User: How does this starting antibody Fv sit on its target, a bacterial aspartate aminotransferase sequence?

Target: MAYAEFLENRDAYTRLWEFYQEKRDRFLSLIAESRFEVIPCHGTYFQMLGYGAISDVPDIEFARQMITTEGVAAIPPSVFYSTGDDYKVLRFCFAKKDDTLMEAAERLCRI

Starting design: VH: QVQLVQSGSELKKPGASVKVSCKASGYTFTDHAMNWVRQAPGQGLEWMGWINTKNGKPTYAQGFTGRFVFSLDTSVSTAYLQISSLKAEDTAVYYCARDMSPPRTDINVADPFDVWGQGTTVTVSS VL: DIQMTQSPSTLSASVGDRVTITCRASQSIKRYLAWYQQKPGKAPKLLIYKASKLESGVPSRFSGSGSGTEFTLTISSLQPDDFATYYCQQYFKAPSTFGQGTKLEIK

Structure prediction before any mutation:
Amino acid sequence: MAYAEFLENRDAYTRLWEFYQEKRDRFLSLIAESRFEVIPCHGTYFQMLGYGAISDVPDIEFARQMITTEGVAAIPPSVFYSTGDDYKVLRFCFAKKDDTLMEAAERLCRI
Amino acid sequence: QVQLVQSGSELKKPGASVKVSCKASGYTFTDHAMNWVRQAPGQGLEWMGWINTKNGKPTYAQGFTGRFVFSLDTSVSTAYLQISSLKAEDTAVYYCARDMSPPRTDINVADPFDVWGQGTTVTVSS
Amino acid sequence: DIQMTQSPSTLSASVGDRVTITCRASQSIKRYLAWYQQKPGKAPKLLIYKASKLESGVPSRFSGSGSGTEFTLTISSLQPDDFATYYCQQYFKAPSTFGQGTKLEIK
């Protein structure tokens, strides 16, 4: 019992990791031709996207506009920096249902 | 039919002001941002900036942040370009041009211009 | 600012020729490039956007290609109506900028 359940749990973690890697890779391919700059990251449920080509506004304001205007939720990283530094980058969660992710990617490509 | 009709040519002296109008028809005015483009005699195209037709907020290219003012009257589907303290180097054709994309708040970048006004020649001479 | 450089500045060609105009960006603009045609005394007309998408009503002899920093406009068989000045425009990053133009003249 315990040994078989342990092996099944390891396989479940591996499949979960592969599942989110596939989601991230699909998301990145869908937005490859957007004005957003893809900033490399590893082992997260978030993708960092640079918006400096699109706008000069602070990331907090750009994030608000993304939600209210485009219906795409994003996290402005400046809220986490002690200096308040703003690198014109947003964090996008790709851990969503496939239809929701595709819709978000299409909206990002239209910006 | 989608159309932008601009006001007629203007002959002005240095120091005067001019207000160019651009009347839209055949589409919902607030569904597209309005851009302004300058072309000096014998020269290429120069993007001056744009105005968000939903909220009236202008964005000016560098070099156009002083004497140039974009405005709207949405009740008559019209955009305006006002140039104050005219100089000889302001002599040019001024075009309004419809952005092919909906207006976006706090977005500085324009999309391509699918409909253009016929142009308004402003001549500034002594 | 992203500079757009067109070549050649002037091109002489005959009806029926295949012509190619090049536009180079000072940095990558992905596929955010448009082409316009302008005849003397008239407003520019959008031909192509997103590097290769033909605007409605534009003849199929016009085509665009490229991505990144190098782009081409091709006219497969030149017609009398095609003698004009052609401008590329990047719309990837503000401020949007135009190339200096390529004048296509009858030989």

Model: All structures and binding effects here are computed, not measured. Numbering is sequential along each chain.

The light chain grips two target loops. Light Lys30 and Tyr32 hydrogen-bond to the backbone of the loop carrying target Arg35, while light Ala94 pairs with the backbone of target Ala53. Arg35 bonds to the backbones of light Tyr91 and Phe92 and forms a salt bridge with heavy Asp111.

In CDR-H3, heavy Ile107 rests against target Ile54 and Phe62. Heavy Arg104 and Asp106 lie near like charges, target Arg35 and Glu61 respectively. This design is the initial template, meaning the best so far.

User: What happens with heavy p.Asp106Asn + p.Ile107Phe and light p.Tyr91Glu + p.Phe92Ile?

Model: This step is predicted to be deleterious. Heavy Phe107 reaches target Met66, Glu70 and Ile111 but leaves Ile54, while heavy Asn106 loses the bond to target Ser55. The new helix contacts may not repay the lost loop contacts.

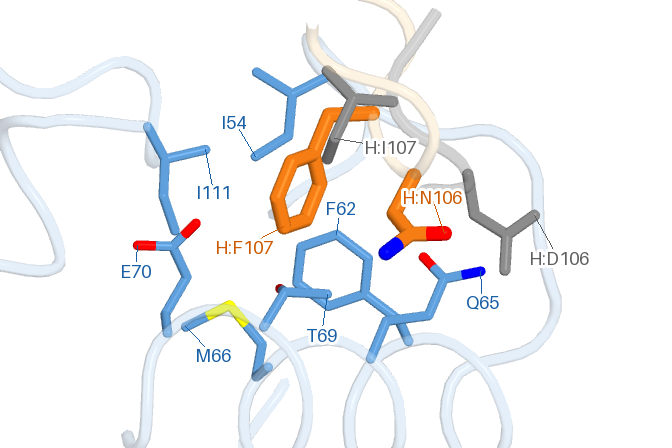
Heavy p.Asp106Asn + p.Ile107Phe near target Ile54, Phe62 and Met66, with old side chains gray, new ones orange and target residues blue. Here and below, any dashes link polar atoms that lie close in one sampled model; the text goes by what most predictions agree on, which may be fewer bonds.

User: And heavy p.Asp111Ala with light p.Tyr32Glu + p.Phe92Leu?

Model: The modelled interface deteriorates sharply, and no reliable pose emerges. Alanine cannot keep the salt bridge to target Arg35, and light Glu32 might repel target Glu33.

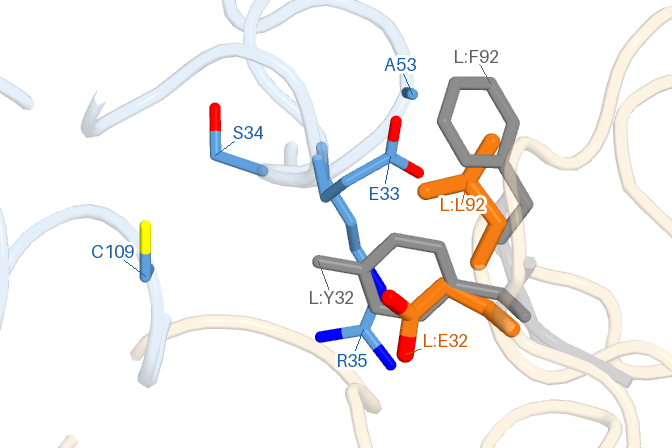
Light p.Tyr32Glu + p.Phe92Leu, overlaid on the earlier pose, near target Glu33 and Arg35.

User: What about heavy p.Asn108Glu with light p.Tyr32Phe + p.Phe92Trp?

Model: A much weaker binder is expected. Heavy 108 exchanges a hydrogen bond to target Asp56 for likely charge repulsion. Light 32 loses its bonds to the target backbone, and light 92 its bond to target Arg35.

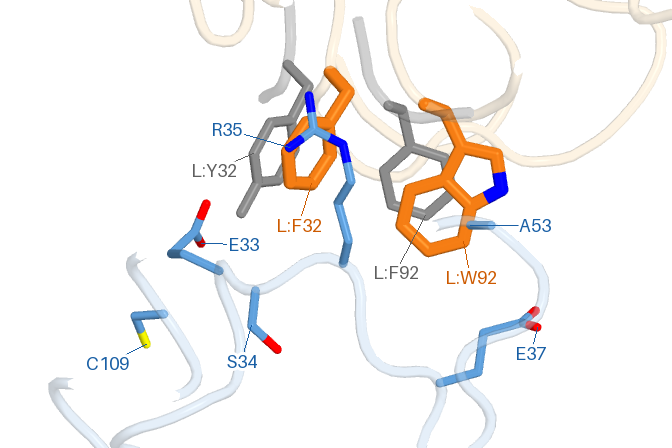
Light p.Tyr32Phe + p.Phe92Trp beside target Glu33, Arg35 and Glu37.

User: Heavy p.Thr105Asn + p.Asp111Gln with light p.Lys30Trp?

Model: These are predicted to destabilize the complex. The pose changes, with light Trp30 lying against target Met102 and Glu106. Heavy Asn105 gains bonds to target Thr68 and Thr69, but the salt bridge and the lysine's bonds vanish, suggesting they helped set the orientation.

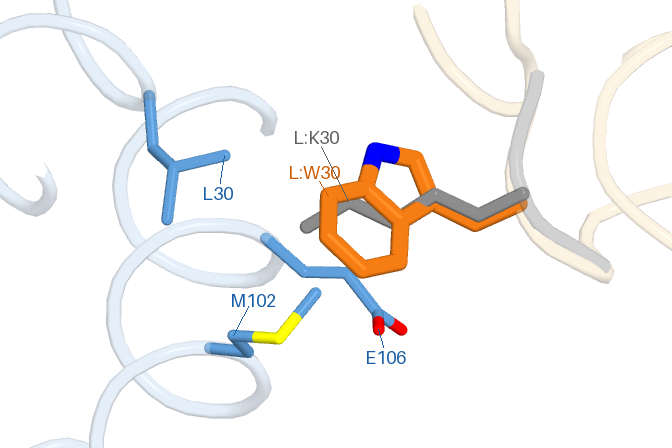
Light p.Lys30Trp near target Met102 and Glu106, with the old binder overlaid on the new pose.

User: How about heavy p.Asn108Pro with light p.Tyr32Leu + p.Lys50Arg + p.Ala94Ile?

Model: The modelled interface deteriorates. Backbone pairings with target Ile54 and Ala53 both disappear, the former perhaps because proline lacks an amide hydrogen. Light Leu32 also covers less of the target loop than tyrosine.

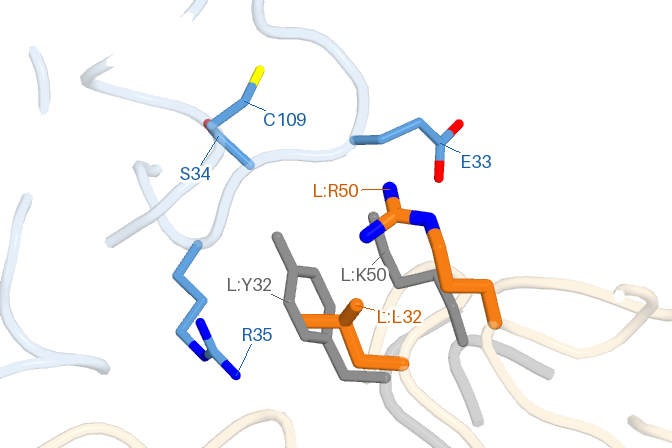
Light p.Tyr32Leu + p.Lys50Arg near target Glu33 and Arg35.

User: Heavy p.Asp106Glu with light p.Tyr32Pro + p.Tyr91Arg?

Model: This is expected to be a weaker binder. Heavy Glu106 keeps its contacts and avoids target Glu61, but both light replacements only graze target Arg35, whose salt bridge also breaks.

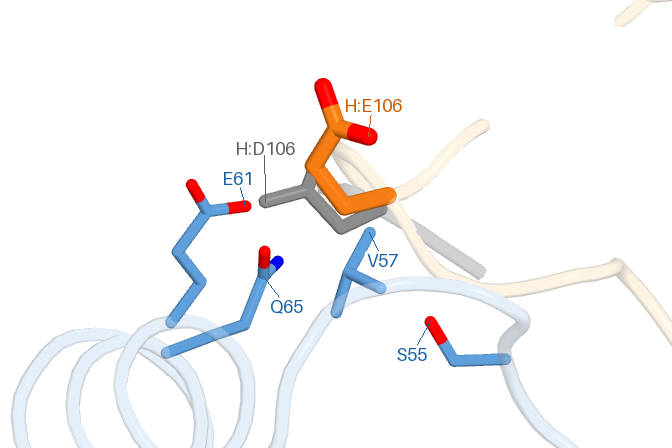
Heavy p.Asp106Glu beside target Ser55, Val57 and Glu61.

User: What follows from heavy p.Arg104Tyr + p.Asp106Thr and light p.Tyr91Trp + p.Phe92Trp?

Model: The step is predicted to be strongly deleterious. Two adjacent tryptophans might crowd target Arg35, but without a dependable pose that is conjecture.

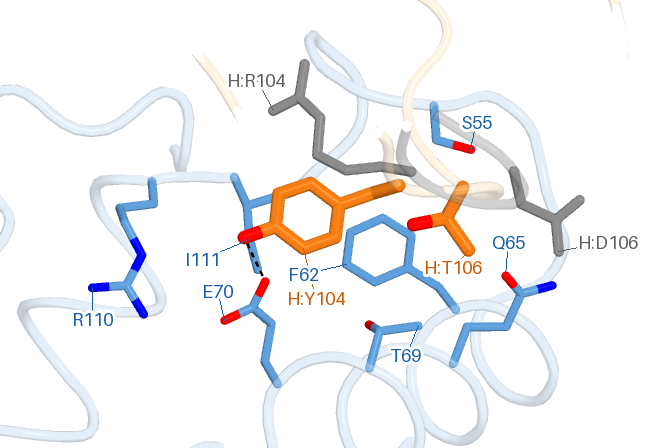
Heavy p.Arg104Tyr + p.Asp106Thr with target Ser55, Phe62 and Gln65.

User: And heavy p.Asp111Thr with light p.Arg31Phe + p.Tyr91Phe + p.Phe92Leu?

Model: They are predicted to destabilize the complex greatly, leaving its arrangement uncertain. Removing the charged partners of target Arg35 and Glu33 may contribute.

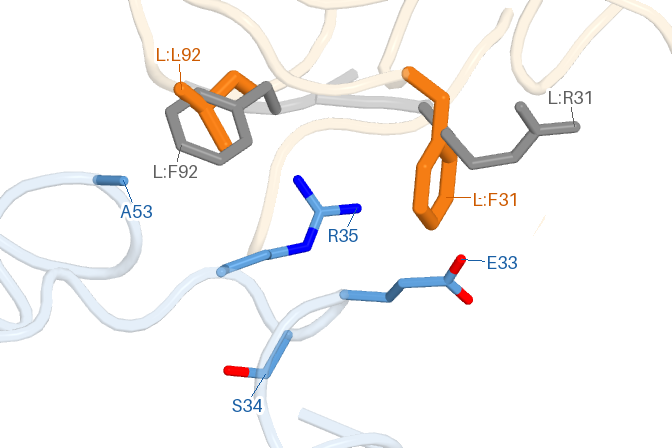
Light p.Arg31Phe + p.Phe92Leu with target Glu33, Arg35 and Ala53.

User: Heavy p.Asp99Asn + p.Arg104Phe with light p.Lys93Thr?

Model: The modelled interface improves, and this becomes the template. Heavy 104, formerly a positive charge near target Arg35, now sets a ring against target Phe62, Gln65, Met66, Thr69 and Ile111, a largely nonpolar patch suited to phenylalanine. Light Thr93 adds a hydrogen bond to the backbone of target Ala53, while heavy Asn99 makes no lasting contact. Both gains plausibly help, though neither is isolated.

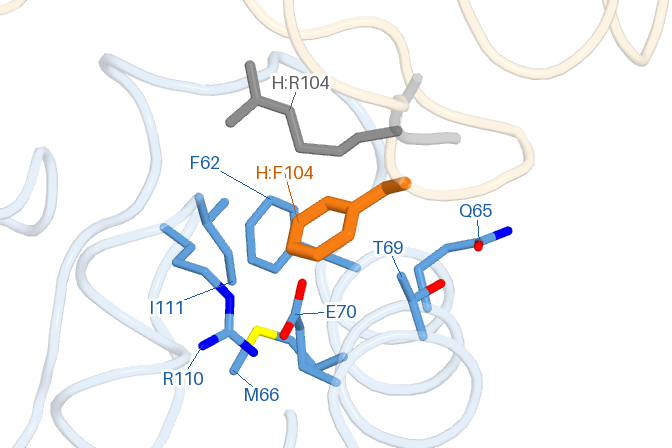
Heavy p.Arg104Phe beside target Phe62, Met66 and Ile111.

User: On that template, what of heavy p.Lys54Arg + p.Pro103Met and light p.Arg31Gly + p.Tyr32Phe?

Model: A weaker binder is expected. Without its hydroxyl, light 32 loses its bond to the backbone of target Glu33. The other replaced positions hardly meet the target, so contacts explain little more.

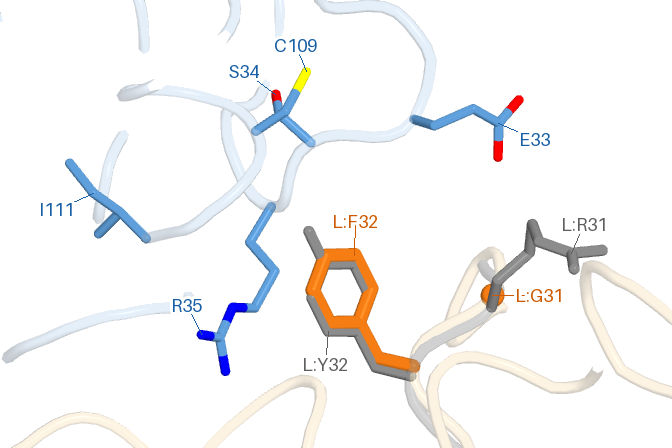
Light p.Arg31Gly + p.Tyr32Phe near target Glu33, Ser34 and Arg35.

User: Heavy p.Pro103Leu + p.Phe104Pro + p.Val109Ile with light p.Phe92His?

Model: The modelled interface deteriorates markedly. Heavy Pro104 gives up the ring's broad packing and merely brushes target Thr69, while light His92 loses target Ala53. Heavy Ile109 adds contact with target Ile111, apparently too little to compensate.

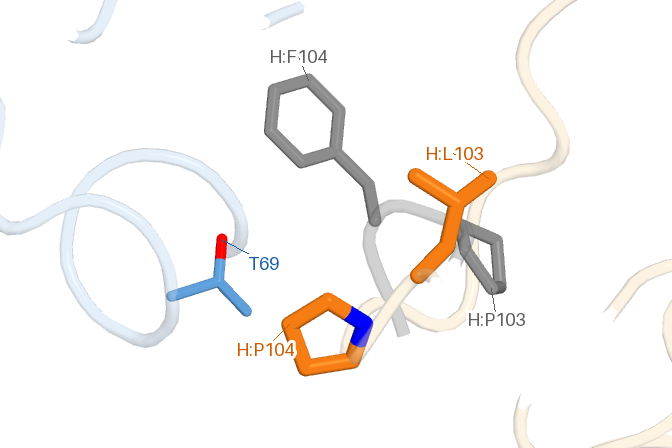
Heavy p.Pro103Leu + p.Phe104Pro near target Thr69, with the old binder overlaid on the new pose.

User: What about heavy p.Phe104Arg with light p.Tyr32Phe + p.Thr93Lys?

Model: This is predicted to be deleterious. Heavy Arg104 leaves the nonpolar patch and lies near the like charge of target Arg110. The light replacements lose hydrogen bonds to target Glu33 and Ala53.

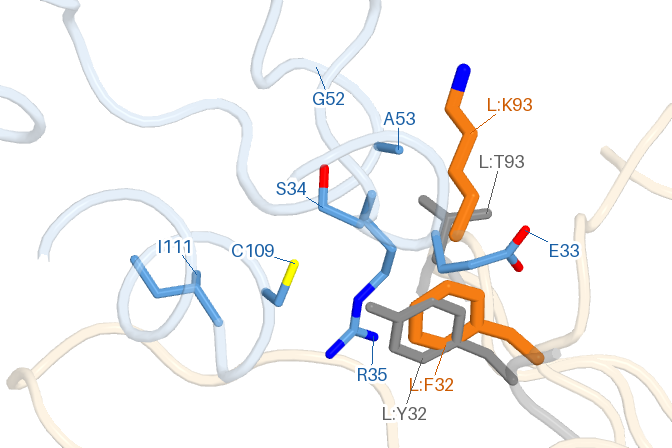
Light p.Tyr32Phe + p.Thr93Lys beside target Glu33, Arg35 and Ala53.

User: And heavy p.Pro103His + p.Phe104Val + p.Ala110Trp?

Model: A far weaker binder is expected, with no trustworthy placement. Valine is probably too small to span the ring's patch, and tryptophan may disturb the backbone bond from heavy 110 to target Arg35.

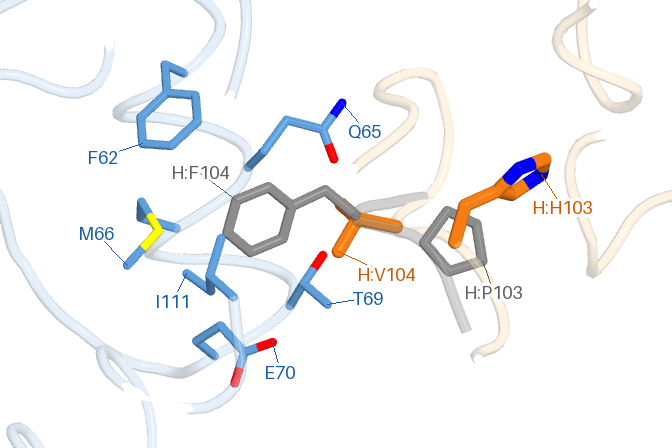
Heavy p.Pro103His + p.Phe104Val with target Phe62, Met66 and Thr69.

User: Heavy p.Pro103Met + p.Thr105Gly + p.Val109Ile with light p.Tyr32Phe?

Model: Together they are predicted to stabilize the complex, and all enter the template. Heavy Ile109 keeps target Ile54 and, being larger than valine, also reaches target Ile111. Heavy Met103 and Gly105 make little contact, though they might reshape the loop. Light Phe32 retains its packing but loses the bond to target Glu33, so that bond seems dispensable here. No single replacement can be credited.

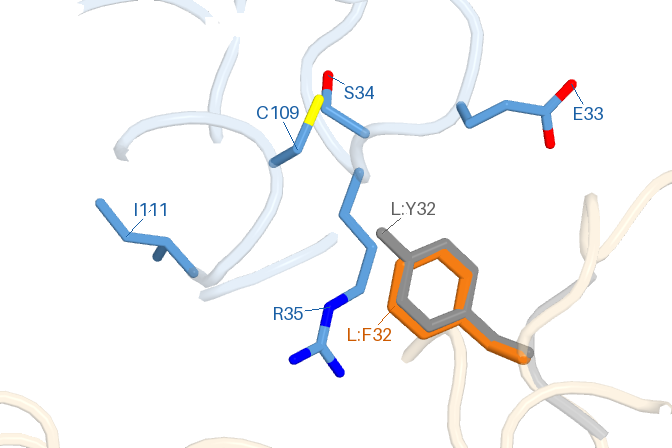
Light p.Tyr32Phe near target Glu33, Ser34 and Arg35.

User: From there, heavy p.Asn55Thr + p.Ser101Gly with light p.Arg31Lys?

Model: The step is predicted to be neutral, so the template stays. Neither heavy position steadily engages the target, and light Lys31 keeps the positive charge while touching target Glu33 more lightly.

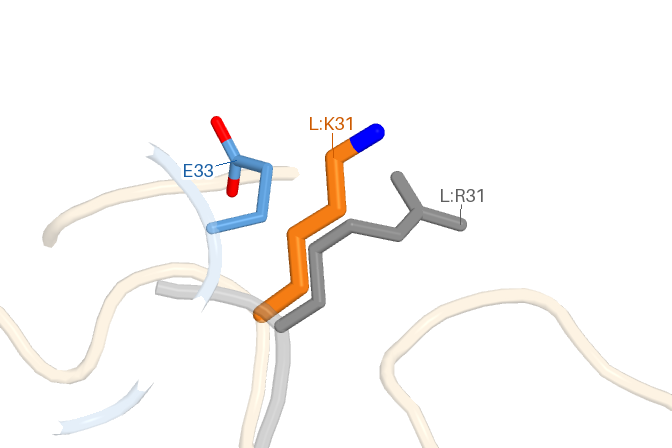
Light p.Arg31Lys beside target Glu33.

User: What about heavy p.Pro102Arg + p.Phe104Leu + p.Asn108Ala with light p.Arg31Gly?

Model: These are predicted to be highly deleterious, and no credible pose results. Leucine may fill the patch less well than phenylalanine, and glycine removes the side chain resting on target Glu33, but the cause is unresolved.

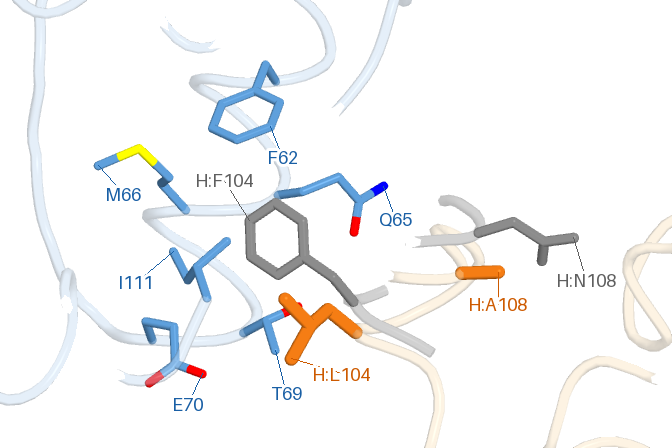
Heavy p.Phe104Leu + p.Asn108Ala, overlaid on the earlier pose, near target Phe62, Met66 and Ile111.

User: Which design comes out best?

Model: The one carrying heavy p.Asp99Asn + p.Pro103Met + p.Arg104Phe + p.Thr105Gly + p.Val109Ile and light p.Tyr32Phe + p.Lys93Thr. It is expected to be a much stronger binder than the starting design, although confidence in its modelled interface is moderate.

Final design: VH: QVQLVQSGSELKKPGASVKVSCKASGYTFTDHAMNWVRQAPGQGLEWMGWINTKNGKPTYAQGFTGRFVFSLDTSVSTAYLQISSLKAEDTAVYYCARNMSPMFGDINIADPFDVWGQGTTVTVSS VL: DIQMTQSPSTLSASVGDRVTITCRASQSIKRFLAWYQQKPGKAPKLLIYKASKLESGVPSRFSGSGSGTEFTLTISSLQPDDFATYYCQQYFTAPSTFGQGTKLEIK

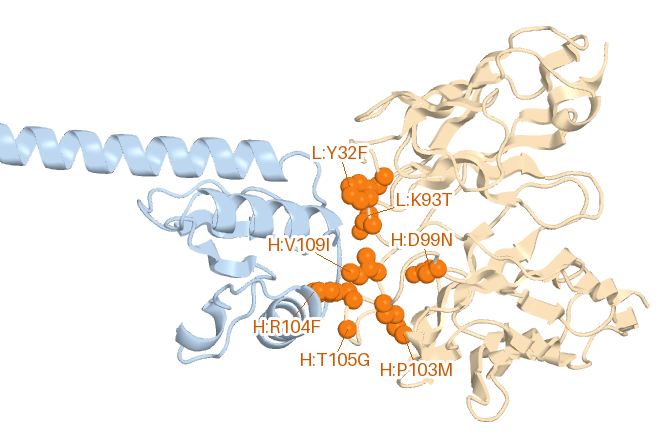
The final complex, with the target pale blue, the binder pale orange and side chains differing from the start as orange spheres.

User: So what does this target want from a binder?

Model: The predictions favor nonpolar CDR-H3 side chains over target Ile54, Phe62, Met66 and Ile111: phenylalanine at heavy 104, supported by isoleucines at heavy 107 and 109.

On the target loops, they favor hydrogen-bond donors, light Lys30 and Thr93, with aromatic rings at light 32 and 92 against target Arg35. The backbones of light Tyr91 and heavy Ala110 hold that arginine too.

They disfavor combinations that swap heavy Phe104 for a smaller or charged residue, remove heavy Asp111 or light Lys30, strip the ring from light 32, or put an acid beside target Asp56. Because every step combines replacements, these preferences at single positions remain inferences.